A tyrosine sits on a helix near the end of the target chain, with leucines and a valine around it and an aspartate next door. It belongs to the bacterial enzyme N,N'-diacetylbacillosaminyl-diphospho-undecaprenol alpha-1,3-N-acetylgalactosaminyltransferase, and facing it is a 79-residue minibinder, two helices joined by a loop. Every structure and binding outcome we discuss is computed, and none has been measured.

Here is the target: MDPVLFKFTPEPAGIPVVMLASRLLFDKGVGELVEAARLLKSRGVKCRVALVGEPDPGNPASIPVECLLQWQKEGHTEWWGRRGDMAEVLALANLVVLPSYREGLPKILLEAASCGRAIIAADVPGCREIVIHGKNGILVPVRDPAALAEAVEELLKKPALRAQMGAEGRKLVVKEFSEERVVQETLALYDRLVGKAGAGK

And here is the starting binder: MKTLMERVIELAAAHREELRKDVADYLQFMKENPDSDKLYDSEGSMRYYRLIYKRRQNRRAMLKLLEPAEKEEELLAKQ

Computed backbone of the complex, before any changes:
Amino acid sequence: MDPVLFKFTPEPAGIPVVMLASRLLFDKGVGELVEAARLLKSRGVKCRVALVGEPDPGNPASIPVECLLQWQKEGHTEWWGRRGDMAEVLALANLVVLPSYREGLPKILLEAASCGRAIIAADVPGCREIVIHGKNGILVPVRDPAALAEAVEELLKKPALRAQMGAEGRKLVVKEFSEERVVQETLALYDRLVGKAGAGK
Amino acid sequence: MKTLMERVIELAAAHREELRKDVADYLQFMKENPDSDKLYDSEGSMRYYRLIYKRRQNRRAMLKLLEPAEKEEELLAKQ
Repeated sequence: MDPVLFKFTPEPAGIPVVMLASRLLFDKGVGELVEAARLLKSRGVKCRVALVGEPDPGNPASIPVECLLQWQKEGHTEWWGRRGDMAEVLALANLVVLPSYREGLPKILLEAASCGRAIIAADVPGCREIVIHGKNGILVPVRDPAALAEAVEELLKKPALRAQMGAEGRKLVVKEFSEERVVQETLALYDRLVGKAGAGK
Repeated sequence: MKTLMERVIELAAAHREELRKDVADYLQFMKENPDSDKLYDSEGSMRYYRLIYKRRQNRRAMLKLLEPAEKEEELLAKQ
């Protein structure tokens, strides 16, 4: 993650944007987010739910284009398509969500945190590497649209907490996941330890 | 019988070589595929983030072992 490219930006004004940005696969929890959007609407919570990306037709979990268009027609989500300008796209979000069933190291969460966005993610090992529950975001159970909706509603109602979580998230990912500097610091540690063997012998 | 510090040093040597190789492999991929990291979820971006994650996990494991290894080394030096 490049913290110069994914620089801190203030949240946008106006109706809050809740953003999921990934390949549009069901196992990214897009279906759970759509159901959470329905729950939020039924509760009178004002927000826009943005889906950034496109289907992956070779993947069995790929979301059909017809589903994306229908959800948009029904007013549940906005499909923004695939974007190459992700730092500018993330600046348009108030909140970034990734209710994925599994992740290795989800780069979108690193990028969102670097931009100063609070995160709601599934409670899975890959997301836990980035999200510390209650500090820089909220962890929710997988396949739980009600818990997702509650977490979204809480952060939408608490802009100061959301901003604080975004600031904590940027601090964490710049320290632990930014680029060449952290690789060089790690190599320096290993060089020092290996050098002890040479000095001790 | 190896001390804890000797085991830590062996692990550090292995992780150092692995990290150097992983960085070299990443840089070669990017030289051959210079635009592959410009989009979210791109192969270049995914390769970079996997490298950083592996580095973080290996460093964390090393540091967790280092404190007790240093304590053992101090005790052995008193003998």

That tyrosine is the target's Tyr190. Each candidate is made from the best design so far, which we call the reference, and is compared with it.

## Candidate 1: Gln57Arg

We begin in the binder's second helix with Gln57Arg, and computed binding stays about level. The glutamine only grazes the target's Glu129, and arginine, despite its complementary charge, finds no lasting partner. Binder Asp41 also loses its salt bridge to target Arg23. We keep the glutamine.

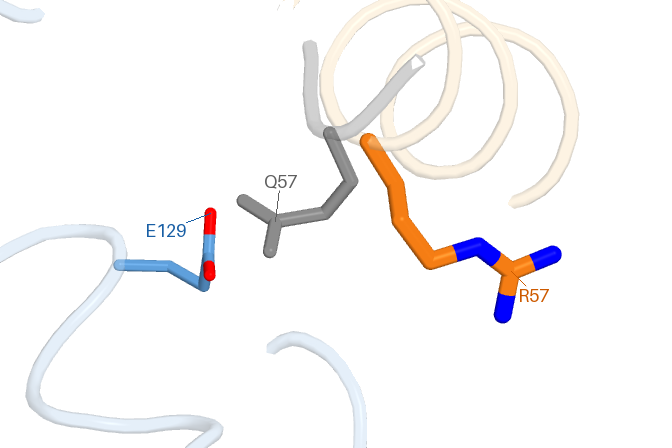
Gln57Arg beside target Glu129, with the old side chain in gray, the new one in orange and the target in blue. Only one of the repeated predictions is pictured each time, with dashes for its possible hydrogen bonds; a bond that most other predictions lack is treated as absent in the text.

## Candidate 2: Leu27Arg

Leu27Arg, in the first helix, brings a predicted gain. Leucine makes no stable contact, whereas arginine just reaches the target's Glu179, so a positive charge may suit this acidic neighborhood. Elsewhere, binder Val23 settles against target Val183 and binder Tyr48 engages target Met1, although binder Arg55 leaves Val183. Arg27 joins the reference.

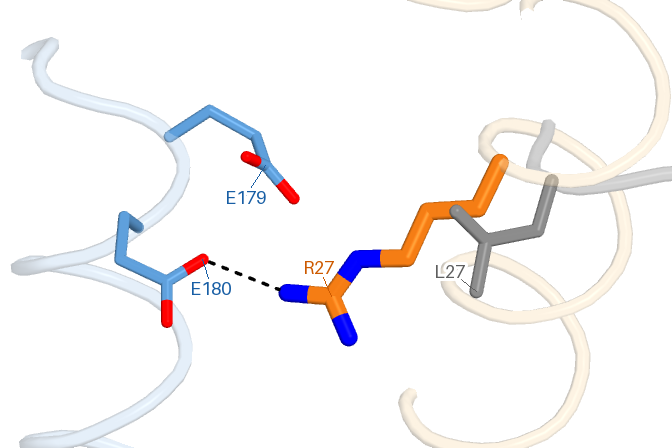
Leu27Arg with the target's Glu179 and Glu180.

## Candidate 3: Met5Arg

With Met5Arg, early in the first helix, computed binding goes down. Methionine brushes the target's Lys196, and arginine puts another positive charge beside that lysine. The salt bridge from binder Glu73 to Lys196 disappears too. Repulsion plausibly outweighs the contacts gained elsewhere, and Met5 stays.

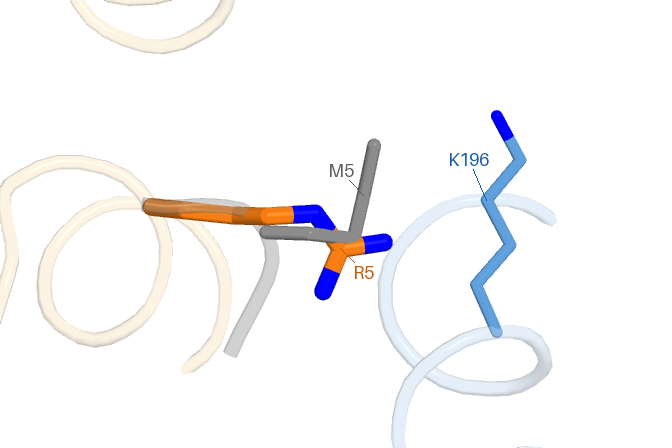
Met5Arg next to target Lys196.

## Candidate 4: Tyr48Met

Tyr48Met, in the second helix, is predicted to be harmless. Both side chains rest against the target's Met1 and Glu179, but methionine gives up the hydrogen bonds to the backbone of target Met1 and Phe177. Those bonds may contribute little, or a new salt bridge from binder Arg59 to target Glu185 may compensate. The reference is unchanged.

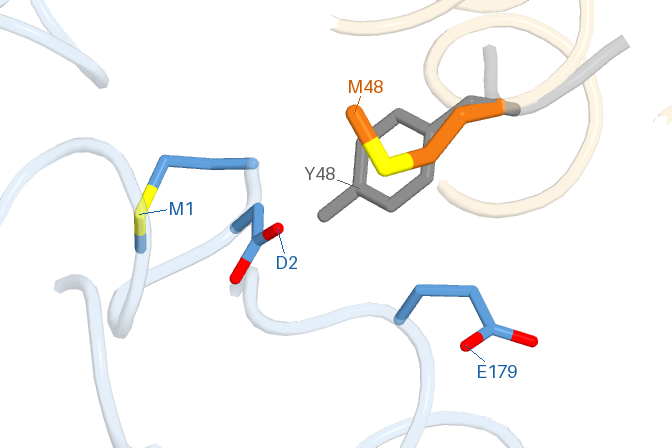
Tyr48Met near target Met1, Asp2 and Glu179, with the old binder laid onto the new pose.

## Candidate 5: Tyr49Gly

One position along, we have Tyr49Gly, and the predicted effect is positive. In the reference this tyrosine only skims the target's Leu105, as does the glycine. The new contacts appear in the binder's loop, where Leu39 meets target Arg82, and Tyr40 lies against target Gly53 and hydrogen-bonds to its backbone. Perhaps removing the ring lets the loop seat better. We carry Gly49 forward.

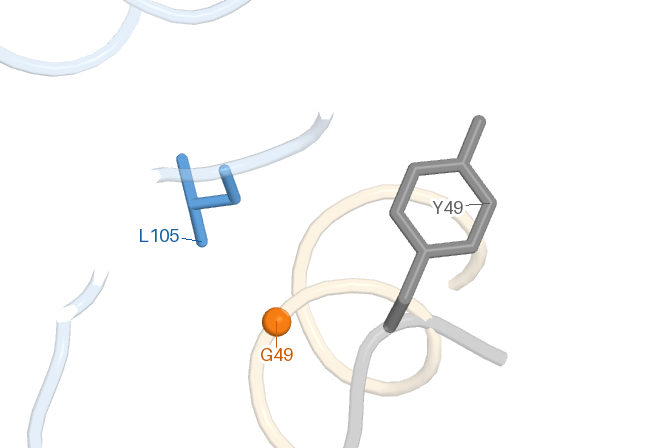
Tyr49Gly alongside target Leu105.

## Candidate 6: Arg16Gln

Arg16Gln, in the first helix, gives a predicted loss. Arginine stretches across the target's Tyr190 and Val194 and forms a salt bridge with Asp191. Glutamine still touches Tyr190, but misses Val194 and offers Asp191 only a neutral hydrogen bond. Length and charge may both matter here, and we retain Arg16.

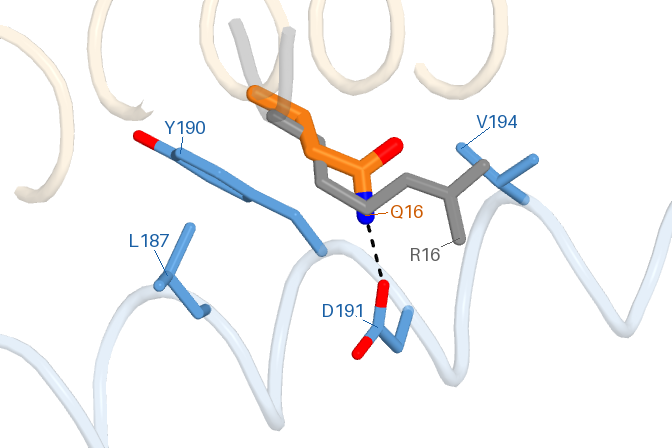
Arg16Gln among target Leu187, Tyr190, Asp191 and Val194.

## Candidate 7: Ala12Ile

A helical turn earlier, Ala12Ile is predicted to be very harmful. Alanine tucks its methyl group against the target's Tyr190 and Leu193. With isoleucine, the binder cannot be placed reliably, so we have no new contacts to read. The likely explanation is that a larger, branched side chain does not fit where the helices come so close. Ala12 remains.

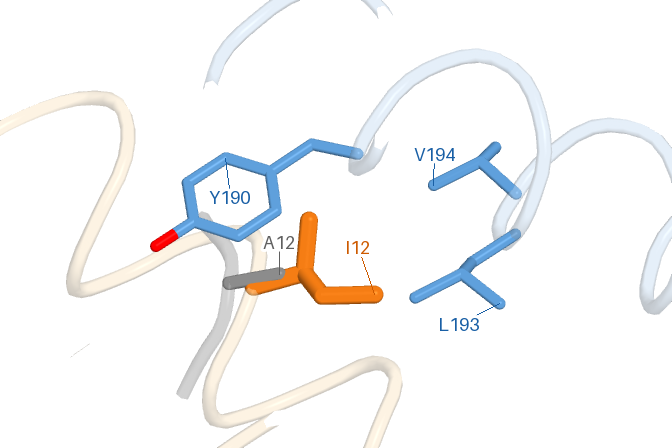
Ala12Ile with target Tyr190, Leu193 and Val194.

## Candidate 8: Gln57Lys

Back in the second helix, Gln57Lys makes little predicted difference. In the current reference, the glutamine hydrogen-bonds to the target's Glu129, while lysine holds no consistent contact. That bond appears dispensable, but the reference stays as it is.

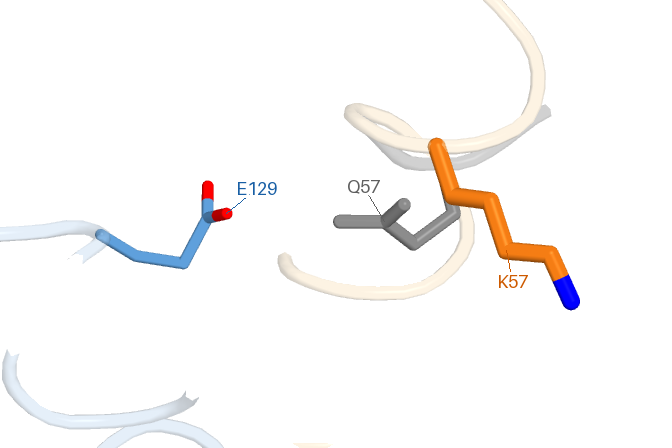
Gln57Lys near target Glu129.

## Candidate 9: Tyr40Pro

Now the loop receives Tyr40Pro, and computed binding goes up. Proline keeps the tyrosine's contacts with target Ala21, Ser22 and Met86, and gives up those with Val52 and Gly53. Next door, binder Asp41 gains a hydrogen bond to target Ser22 and, through its backbone, one to target Arg23. Proline restricts backbone motion, which may hold the loop in a useful shape. This becomes the reference.

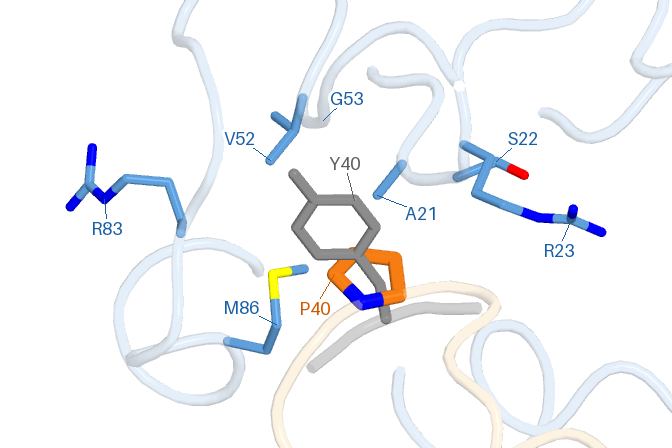
Tyr40Pro with target Ala21, Ser22, Arg23, Val52, Gly53 and Met86.

## Candidate 10: Lys38Ser, Leu39Asp and Ile52Leu

Lys38Ser and Leu39Asp in the loop, together with Ile52Leu in the second helix, produce a large predicted loss. Ser38 replaces a glancing contact with a hydrogen bond to target Arg82, and Asp39 forms a salbridge with that arginine, where leucine simply leaned on it. But binder Pro40 comes away from target Ala21, Ser22 and Met86, and Leu52 keeps target Phe177 while losing Leu105. The loop may be pulled out of place, though we cannot single out one edit. None is kept.

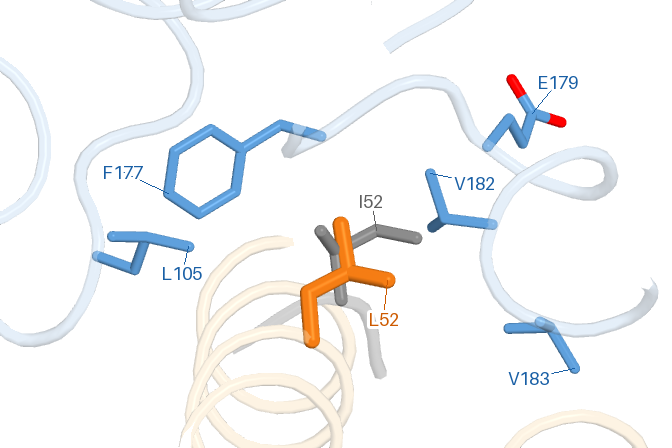
Ile52Leu among target Leu105, Phe177, Glu179, Val182 and Val183.

## Candidate 11: Lys38Gln

For Lys38Gln, the predicted effect is neutral. Lysine and glutamine alike make only light contact with the target's Arg83, Gly84 and Met86, suggesting that this loop position is peripheral. Binder Asp41 loses its hydrogen bond to target Ser22 at no evident cost. We stay with Lys38.

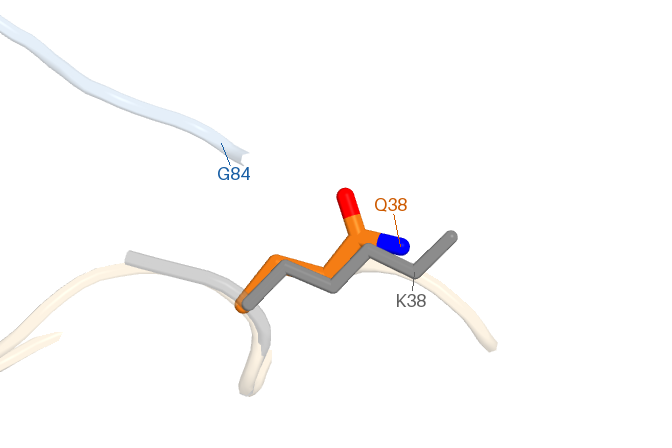
Lys38Gln beside target Gly84.

## Candidate 12: Leu19Lys

Leu19Lys, in the first helix, has a negative predicted effect. Leucine nestles against the target's Thr186, Leu187 and Tyr190, whereas lysine scarcely reaches Val183 and Leu187. Along the same binder helix, Ala12, Arg20 and Val23 lose their contacts with target Tyr190, Asp191 and Val183, respectively. A charge on this largely nonpolar patch probably unsettles its neighbors, and the edit is dropped.

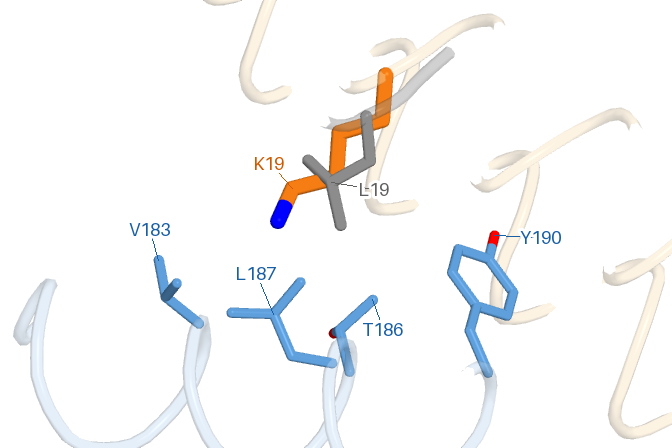
Leu19Lys facing target Val183, Thr186, Leu187 and Tyr190.

## Candidate 13: Tyr53Trp

Tyr53Trp, in the second helix, leaves computed binding much where it was. Tryptophan preserves the tyrosine's contacts with target Leu105 and Glu129 and extends to Pro125. There seems to be room for a larger ring but little reward for it, so Tyr53 stays.

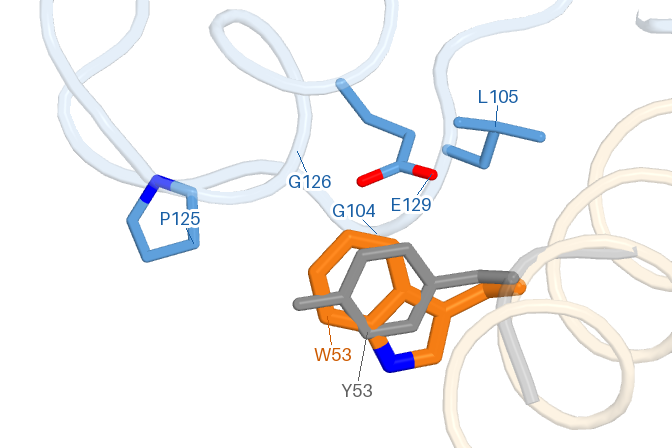
Tyr53Trp with target Gly104, Leu105, Pro125, Gly126 and Glu129.

## Candidate 14: His15Met, Val23Phe and Arg27His

The first-helix combination of His15Met, Val23Phe and Arg27His is predicted to be harmful. Met15 lies against target Tyr190 as histidine did. Phe23 keeps target Val183 and adds Glu179, and His27 hydrogen-bonds to that glutamate, where Arg27 has no settled partner in this reference. Binder Tyr48, however, no longer rests on Glu179. Crowding is possible, but the contacts do not clearly explain the result. We leave all three behind.

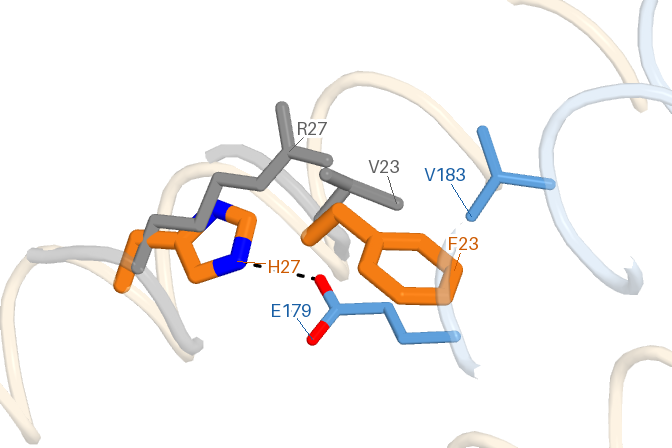
Val23Phe and Arg27His near target Glu179 and Val183.

## Candidate 15: Gln57Lys

Gln57Lys returns, now with Pro40 in the binder, and is again predicted to be harmless. The hydrogen bond to target Glu129 goes, and lysine puts nothing lasting in its place. This supports reading position 57 as tolerant. The reference keeps its glutamine.

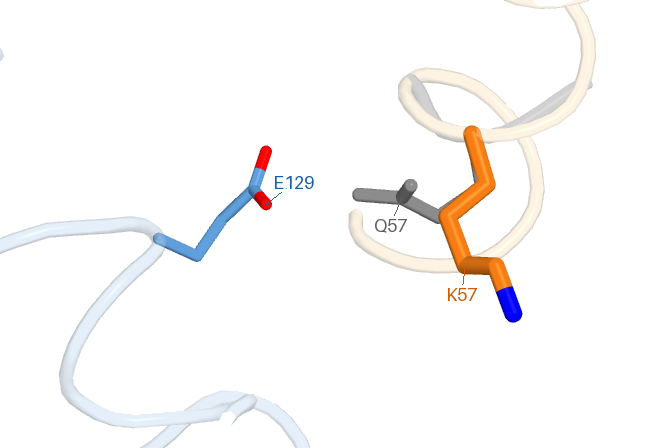
Gln57Lys and the target's Glu129.

## Candidate 16: Arg20Lys

With Arg20Lys in the first helix, computed binding holds steady. Arginine's salt bridge to target Asp191 gives way to lysine's contact with target Leu187, and binder Arg16 slips off target Val194. Arg16 still pairs with Asp191, which may be why the exchange costs so little. We continue with Arg20.

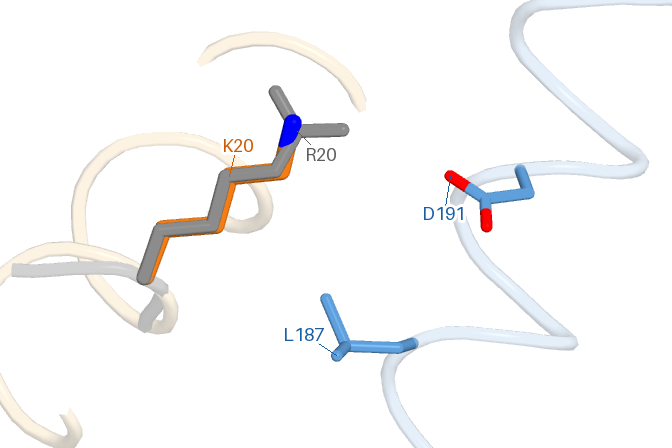
Arg20Lys beside target Leu187 and Asp191.

## Candidate 17: His15Leu, Leu19Val and Arg55Ala

His15Leu and Leu19Val in the first helix, combined with Arg55Ala in the second, are predicted to be helpful. Leu15 takes over the histidine's contact with target Tyr190. Val19 keeps target Leu187 but lets go of Thr186 and Tyr190. Where Arg55 pressed on target Val182, alanine only brushes Val182 and Thr186. Meanwhile, binder Tyr26 reaches target Glu179, and binder Tyr48 hydrogen-bonds to that residue's backbone. Smaller side chains may let the helices settle more snugly, though no single edit can take the credit. All three enter the reference.

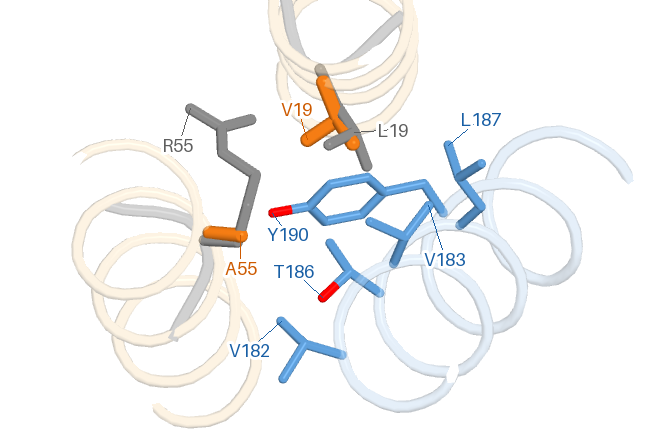
Leu19Val and Arg55Ala opposite target Val182, Val183, Thr186, Leu187 and Tyr190.

## Candidate 18: Arg56Pro

With Arg56Pro in the second helix, computed binding goes down sharply. Arginine forms salt bridges with the target's Glu129 and Glu176, hydrogen-bonds to the Glu176 backbone, and lies along Phe177 and Val182. Proline retains only Val182, and the binder's loop also loses contacts with target Ser22 and Met86. Lost charge pairing and proline's tendency to disrupt a helix could both contribute. Arg56 stays.

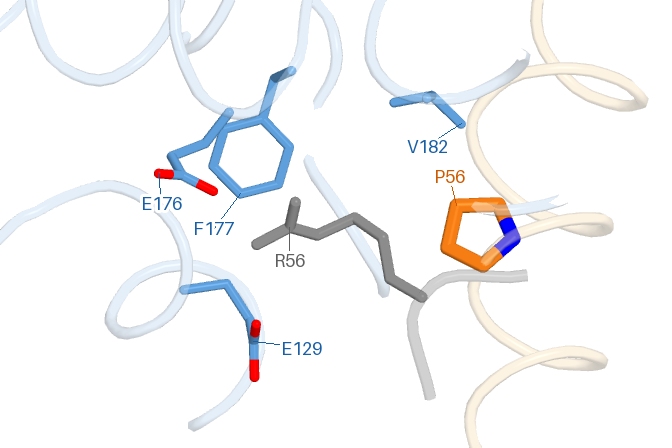
Arg56Pro among target Glu129, Glu176, Phe177 and Val182.

## What this target wants

The best design overall is candidate 17, a large predicted gain over the start with a confidently modelled interface. It carries Leu27Arg, Tyr49Gly, Tyr40Pro, His15Leu, Leu19Val and Arg55Ala.

Here is its sequence: MKTLMERVIELAAALREEVRKDVADYRQFMKENPDSDKLPDSEGSMRYGRLIYKARQNRRAMLKLLEPAEKEEELLAKQ

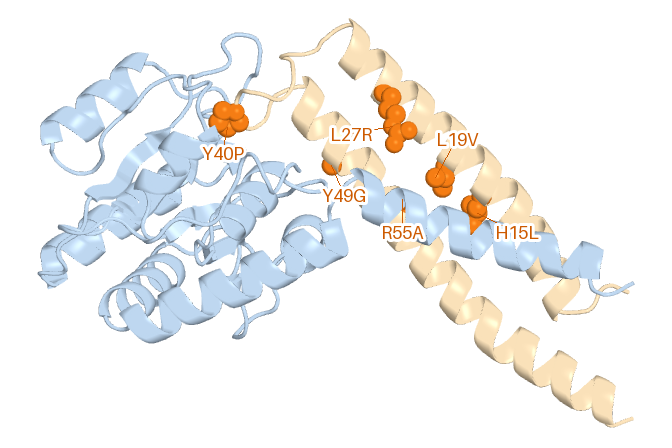
The whole final complex, with the target in pale blue, the binder in pale orange and the side chains that differ from the start as orange spheres.

So let us return to the target's Tyr190. Against its helix, the predictions favor a compact, nonpolar binder face: a tiny alanine at 12 and aliphatic side chains at 15 and 19. Alongside them, they favor arginine at 16, to pair with target Asp191, and at 27, near target Glu179.

On the binder's second helix, the predictions favor keeping Arg56 between target Glu129 and Glu176, with Ile52 and an aromatic ring at 53 covering target Leu105. Glycine does better than tyrosine at 49, and alanine serves at 55, at least in combination. In the loop, they favor proline at 40 against target Ala21, Ser22 and Met86, with binder Asp41 pairing with target Arg23 and Lys28.

Binder positions 20, 38, 48 and 57 tolerate the single edits tried there. What the predictions advise against is bulk at 12, lysine at 19, a positive charge at 5 beside target Lys196, a shorter neutral side chain at 16, and proline at 56.